User: What chemical problem does this site on CcdB, a toxin from Enterobacterales, pose for a 76-residue minibinder?

Target sequence: MNQGTIFRRPDNPDYPYFVIAQSEPLESLNTRVIIPFVRWRPALPGMSKINPIVVIGDEKYILMTHLIQTVYLHELNEEDIHSYRAELRDTLVNAVDFLVTGS

Starting binder: SKIRKAVAKLLGKVAKKLYDLVDKKVPSKEKQQEFKDQVEEQIKMFFNEYEKGITPQNVKFFILFLILLAKYYINS

In silico complex, binder last:
Amino acid sequence: MNQGTIFRRPDNPDYPYFVIAQSEPLESLNTRVIIPFVRWRPALPGMSKINPIVVIGDEKYILMTHLIQTVYLHELNEEDIHSYRAELRDTLVNAVDFLVTGS
Amino acid sequence: SKIRKAVAKLLGKVAKKLYDLVDKKVPSKEKQQEFKDQVEEQIKMFFNEYEKGITPQNVKFFILFLILLAKYYINS
Repeated sequence: MNQGTIFRRPDNPDYPYFVIAQSEPLESLNTRVIIPFVRWRPALPGMSKINPIVVIGDEKYILMTHLIQTVYLHELNEEDIHSYRAELRDTLVNAVDFLVTGS
Repeated sequence: SKIRKAVAKLLGKVAKKLYDLVDKKVPSKEKQQEFKDQVEEQIKMFFNEYEKGITPQNVKFFILFLILLAKYYINS
């Protein structure tokens, strides 16, 4: 389960997706760092560095980087994988960097 | 739980300080209210996402985010 793997959360209308933010050199760990998405809506603030917009299934979502968390690998089911988005690497790294550094 | 109640109280205190700062720095009453509404929404999202448990690091990152959100409204 590589960085940029997007999972569905079945029966979770508030947080329908999350992404693996953890890089591949850490793959031997039994934990994974994840960041949830929420559906885009006009009322959400346009803080594009920390909360970038990502299109999933032709709909706009917002990466809620400040809700970053760690889960056990056994909590992740391969049947829930929606897509592999390897191109999100820089987006994820920059969002986490902004969370930690403010820049 | 006792942890969730303590965190809610802490986030309420942080939010109140940020409301005072935004009220002082942001002249628009509409933007002042938008900030308050957004903070309340973000706190609900926080507790919903960490339903299974809250770590000290979760709280630290979220408080940092609330500060960044206040700065966003002040600089807008």

Model: The binder must cover hydrophobic side chains on the target's loops, strands and a helix while accommodating the charged groups and exposed backbone among them. It approaches with its second and third helices and their connecting loop. All structures and binding changes here are computed, not measured. Mutations are always in the binder, and each variant is compared with the reference, the best design so far.

User: What do p.Glu41Leu and p.Glu49Tyr do together? In helix 2, Glu41 forms a salt bridge with target Arg41. Glu49 forms one with target Arg9, hydrogen-bonds to Gln69 and touches Tyr15, Pro36 and Leu67.

Model: The pair is predicted to be beneficial and becomes the reference. Leu41 rests on target Ala43, while Tyr49 hydrogen-bonds to target Arg9 and Gln69 and lies against Tyr15, Pro36, Leu67 and Gln69. Added nonpolar surface may outweigh the lost salt bridges, though neither mutation can be credited alone.

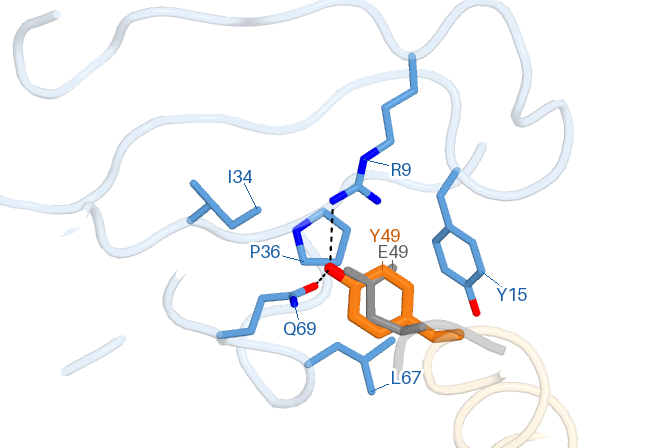
p.Glu49Tyr near target Arg9, Tyr15 and Gln69, with the old side chain gray, the new one orange and target residues blue. In every panel, a dashed line is a polar contact in that particular model; the discussion ignores those that don't recur across predictions.

User: What about p.Asn48Ser with p.Phe65Met? Asn48 hydrogen-bonds to target Asp14, and Phe65, in helix 3, sits against target Met47, Ile50 and His66.

Model: This variant is predicted to be strongly deleterious. No reliable binding pose emerges, so new contacts cannot be described. Losing the ring could loosen the hydrophobic packing, but the serine may also contribute.

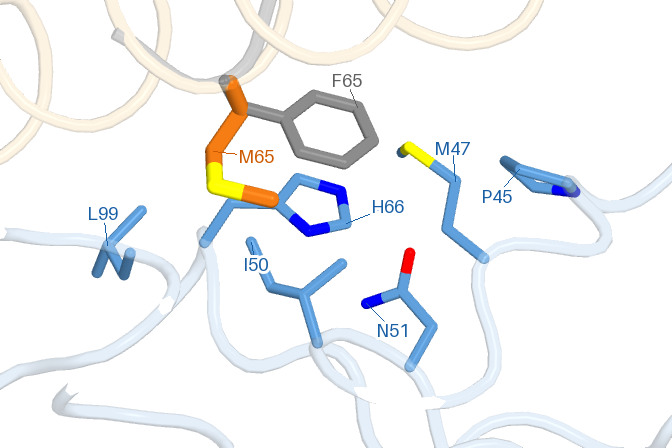
p.Phe65Met, laid onto the reference pose, near target Met47, Ile50 and His66.

User: And p.Tyr50Trp with p.Leu68Asn? Loop residue Tyr50 touches target Leu67 and Gln69 and hydrogen-bonds to the backbone of Leu67 and Ile68. Leu68, in helix 3, meets target Phe98 and Leu99.

Model: They are predicted to be deleterious. Trp50 keeps the packing without the hydrogen bonds, while Asn68 touches target Ile50 and bonds to the Leu99 backbone. A polar amide may be a poor substitute for leucine on this oily patch, although the bulkier tryptophan could also be responsible.

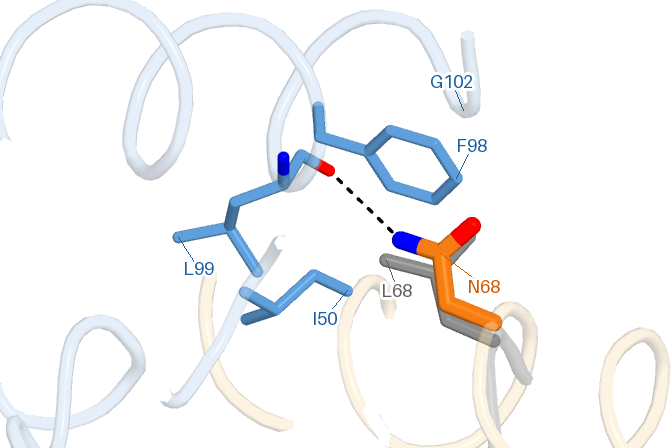
p.Leu68Asn near target Ile50, Phe98 and Leu99.

User: How does p.Phe65Leu fare alone, replacing the ring against target Met47, Ile50 and His66?

Model: It is predicted to be severely deleterious, and the binder has no dependable placement. Leucine is also hydrophobic, so the ring's size and flat shape probably matter.

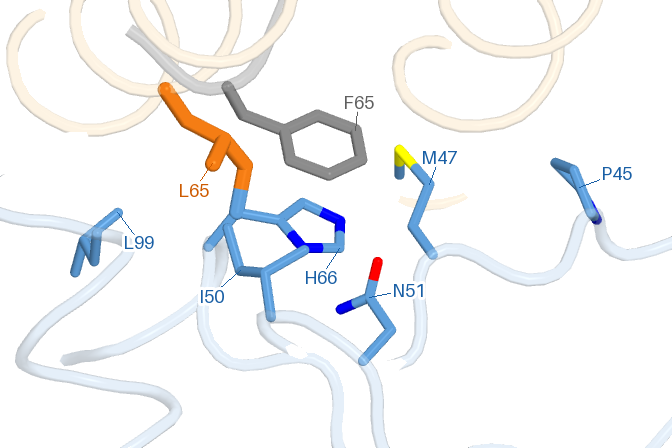
p.Phe65Leu near target Met47, Ile50 and His66.

User: Take p.Phe46Val with p.Leu69Tyr. Phe46 only grazes target Leu67, while Leu69 contacts target Pro45 and Met47.

Model: The combination is predicted to be highly deleterious. Val46 meets target Leu67 and Tyr69 keeps leucine's partners, but binder Gln38 leaves target Pro45 and binder Tyr50 loses its backbone hydrogen bonds. The changes in size may shift how the helices sit.

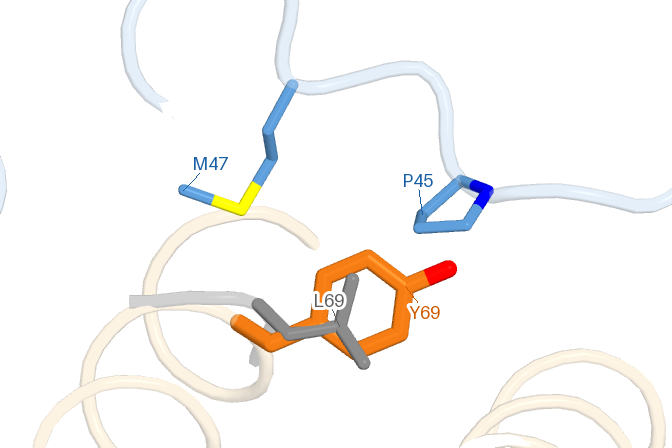
p.Leu69Tyr beside target Pro45 and Met47.

User: What happens with p.Asn58Gln? This helix 3 residue hardly reaches target Ile68.

Model: It is predicted to be beneficial and is carried forward. Gln58 only brushes target Ile68 and Gln69, which explains little. Elsewhere, binder Tyr49 gains packing against target Arg9, and binder Phe65 against Pro45, so the effect may be indirect.

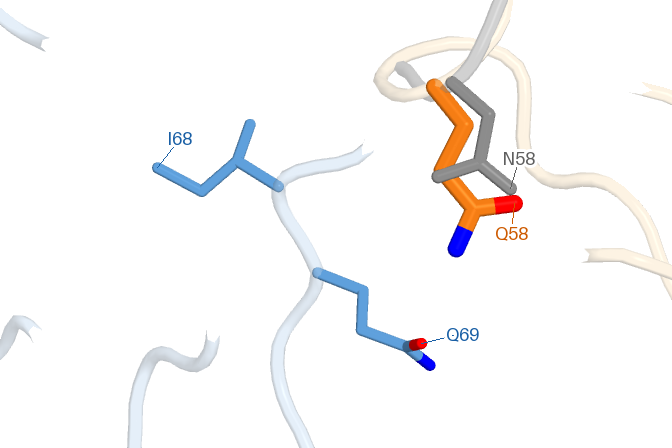
p.Asn58Gln near target Ile68 and Gln69.

User: Consider p.Met45His, p.Gln58Glu and p.Tyr72His. Met45 lies against target Val38, Leu44 and Met64, with a backbone hydrogen bond to Tyr15. Gln58 skims target Ile68 and Gln69, and Tyr72 rests on target Met47.

Model: Together they are predicted to be strongly deleterious. His45 adds a hydrogen bond and packing with target Tyr15 but leaves Val38 and Leu44, while Glu58 and His72 keep the previous partners. Methionine's flexible, nonpolar chain may fit that hydrophobic cluster better, though its role is not isolated.

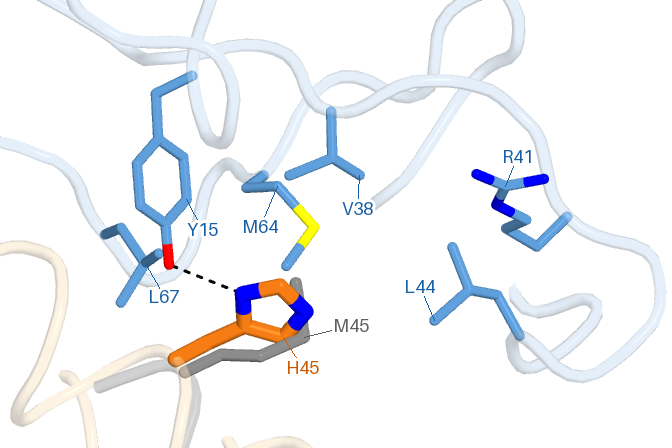
p.Met45His among target Tyr15, Val38, Leu44 and Met64.

User: What of p.Phe65Glu? The ring now touches target Pro45 as well as Met47, Ile50 and His66.

Model: This mutation is predicted to be severely deleterious, leaving no credible pose. As with methionine and leucine, the ring's fit is probably missed, and burying a charge would add to the cost.

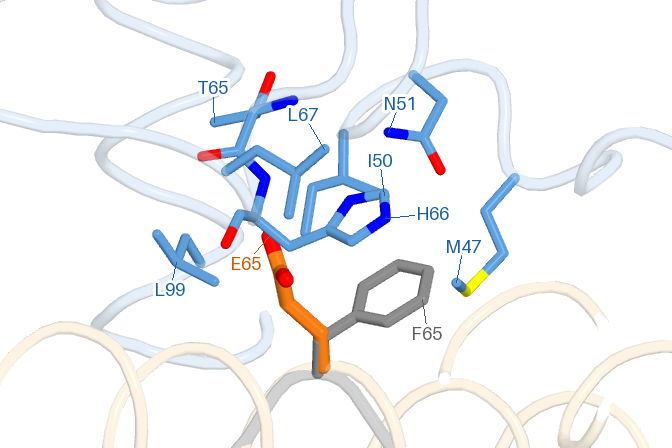
p.Phe65Glu, laid onto the reference pose, near target Met47, Ile50 and His66.

User: And p.Phe62Tyr, where the helix 3 ring lies against target His66?

Model: The added hydroxyl is predicted to be highly deleterious. Tyr62 touches target His66 and Leu67, but binder Gln42 and Phe65 lose target Pro45, and binder Leu68 loses Leu99. A polar group here may disturb the neighbouring packing.

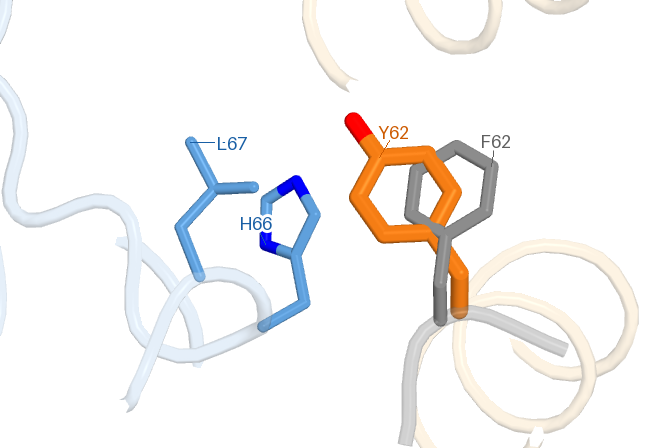
p.Phe62Tyr beside target His66 and Leu67.

User: How about p.Tyr49Phe, p.Gln58Ile and p.Phe61Val? Tyr49 hydrogen-bonds to target Arg9 and Gln69 amid broad packing, Gln58 skims target Ile68 and Gln69, and Phe61 covers target Ile68 and Leu99.

Model: The set is predicted to be strongly deleterious. Phe49 loses both hydrogen bonds and its contact with target Arg9, Ile58 has no lasting partner, and Val61 reaches only target Leu99. Both the missing hydroxyl and the reduced hydrophobic cover are plausible causes.

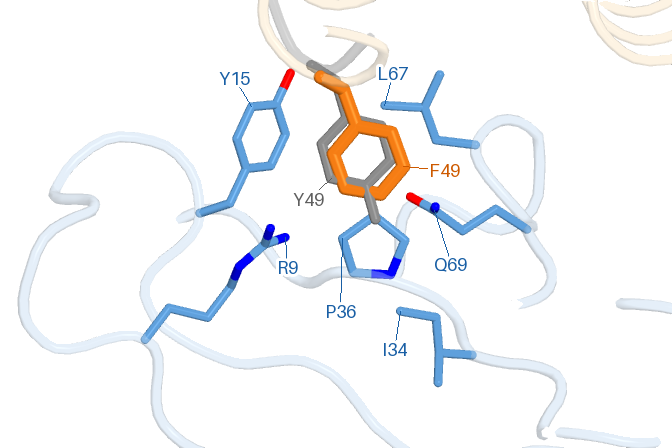
p.Tyr49Phe near target Arg9, Tyr15 and Gln69.

User: What follows from p.Asp20Pro with p.Tyr72Glu? Asp20, in helix 1, has no stable target contact, and Tyr72 rests on target Met47.

Model: This pair is predicted to be deleterious. Pro20 also lacks a partner, Glu72 still meets target Met47, and binder Leu68 trades target Phe98 for Ile50. Proline could strain the helix, or glutamate could suit Met47 poorly.

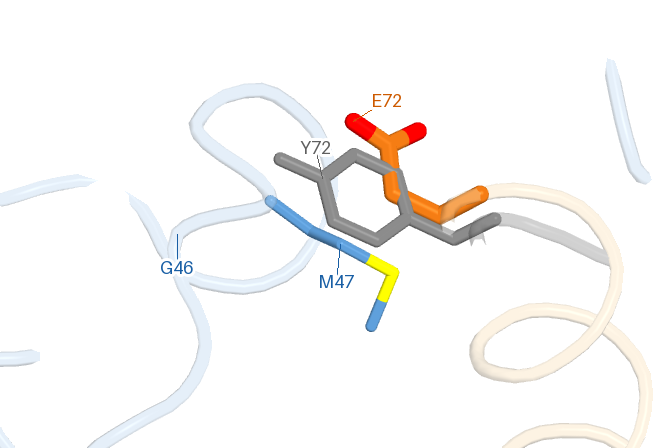
p.Tyr72Glu, from the variant with p.Asp20Pro, near target Gly46 and Met47.

User: What if p.Tyr72Glu alone replaces that ring on target Met47?

Model: By itself it is predicted to be deleterious too. The contact persists and binder Leu68 gains target Ile50, but a carboxylate probably covers methionine less well than an aromatic ring does.

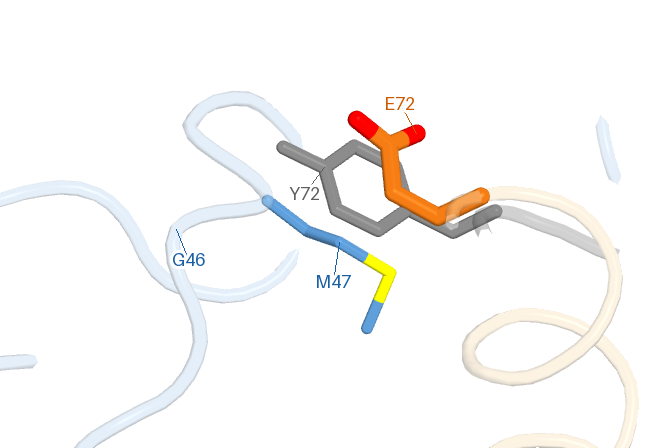
p.Tyr72Glu alone, near target Gly46 and Met47.

User: And p.Lys17Ile with p.Tyr72Glu? Lys17, in helix 1, makes no persistent target contact, unlike Tyr72 on target Met47.

Model: Again the variant is predicted to be deleterious. Ile17 finds no partner, Glu72 stays on target Met47, and binder Leu68 adds target Ile50 and Gly102. The glutamate is the likely cause, given its effect alone.

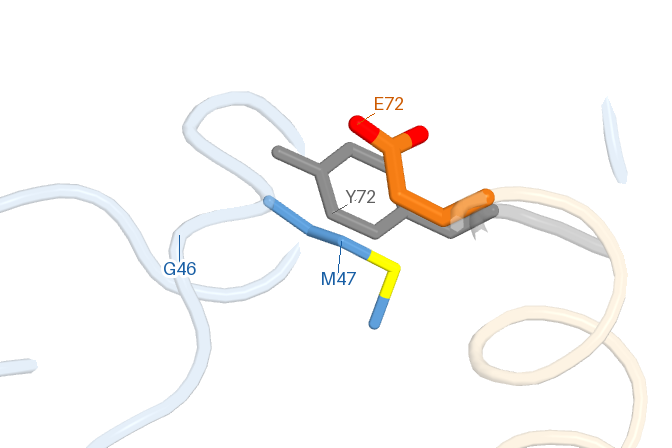
p.Tyr72Glu, from the variant with p.Lys17Ile, near target Gly46 and Met47.

User: What does p.Asn48Asp do, given Asn48's hydrogen bond to target Asp14?

Model: It is predicted to be neutral, so the reference stands. Asp48 holds no steady contact, suggesting that the bond contributes little. That also points toward position 65 as the main problem in the earlier p.Asn48Ser pair.

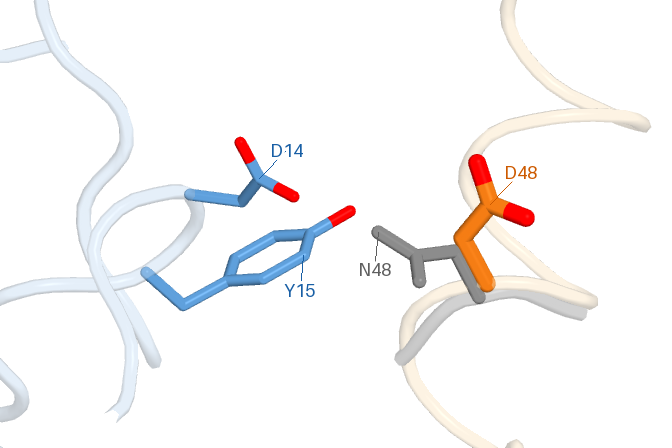
p.Asn48Asp near target Asp14 and Tyr15.

User: Consider p.Tyr50Phe, p.Lys60Ile and p.Leu64Arg. Tyr50 bonds to the backbone of target Leu67 and Ile68 and touches Leu67 and Gln69. In helix 3, Lys60 has no regular partner and Leu64 just reaches target Leu99.

Model: The trio is predicted to be beneficial and becomes the reference. Phe50 keeps the packing without the hydrogen bonds, and Ile60 has no steady contact. Arg64 lies on target Val100 and hydrogen-bonds to the backbone of Leu99 and Val100. Arginine suits the free carbonyls at a helix end, which may explain the gain, though no variant isolates it. Tyr50's hydrogen bonds appear dispensable in this setting.

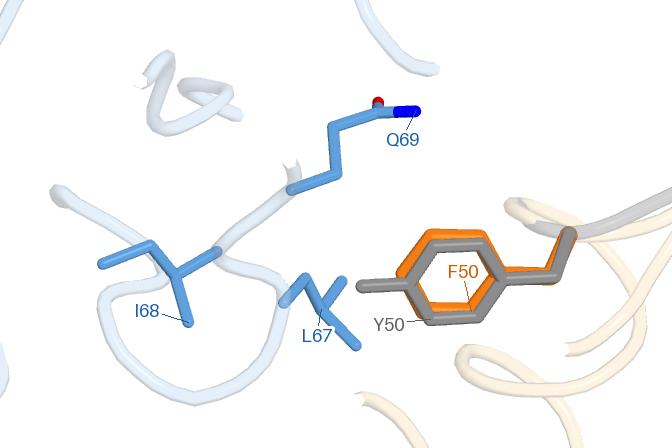
p.Tyr50Phe near target Leu67, Ile68 and Gln69.

User: What about p.Tyr49Trp with p.Phe62His? Tyr49 bonds to target Arg9 and Gln69 and also covers Tyr15, Pro36 and Leu67. Phe62 lies against target His66.

Model: They are predicted to be strongly deleterious. Trp49 adds target Ile34 and a bond to the Leu67 backbone but loses tyrosine's hydrogen bonds. His62 only grazes target His66 and Leu67. As with p.Phe62Tyr, binder Gln42 and Phe65 leave target Pro45, so polarity at 62 may be part of the cause.

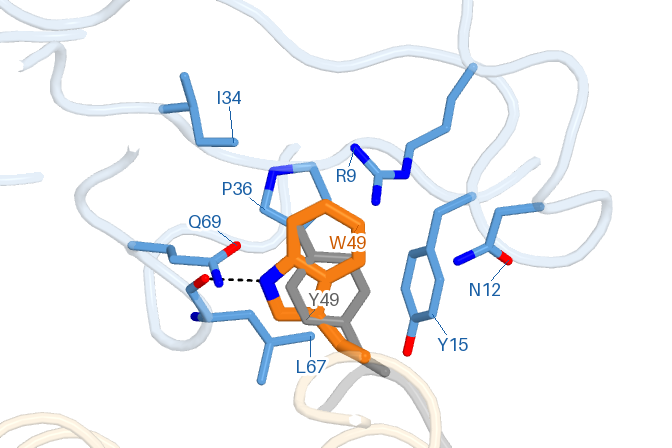
p.Tyr49Trp near target Arg9, Ile34, Leu67 and Gln69.

User: Which design is best overall, and what does this target want?

Model: The best carries p.Glu41Leu, p.Glu49Tyr, p.Tyr50Phe, p.Asn58Gln, p.Lys60Ile and p.Leu64Arg. It is predicted to bind far better than the start, with a confidently modelled interface.

Its sequence is: SKIRKAVAKLLGKVAKKLYDLVDKKVPSKEKQQEFKDQVELQIKMFFNYFEKGITPQQVIFFIRFLILLAKYYINS

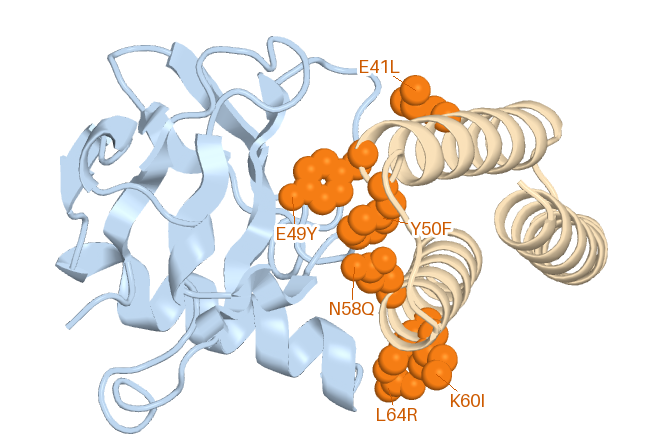
The final complex, with the target pale blue, the binder pale orange and side chains that differ from the start as orange spheres.

The predictions favor an aromatic face on binder helix 3: Phe65 against target Pro45, Met47, Ile50 and His66, Phe62 against His66, and Tyr72 on Met47. Single mutations support each of these, and also favor glutamine over asparagine at 58.

With evidence only from combined mutations, they favor binder Tyr49 for packing while bonding to target Arg9 and Gln69, and Arg64 for the target backbone at Leu99 and Val100. The same caveat applies to the nonpolar binder residues Leu41, Met45, Phe46, Phe50, Phe61, Leu68 and Leu69. Binder position 48 tolerates aspartate.

The predictions argue against losing the ring at binder position 65, adding polarity at 62 or placing a carboxylate at 72.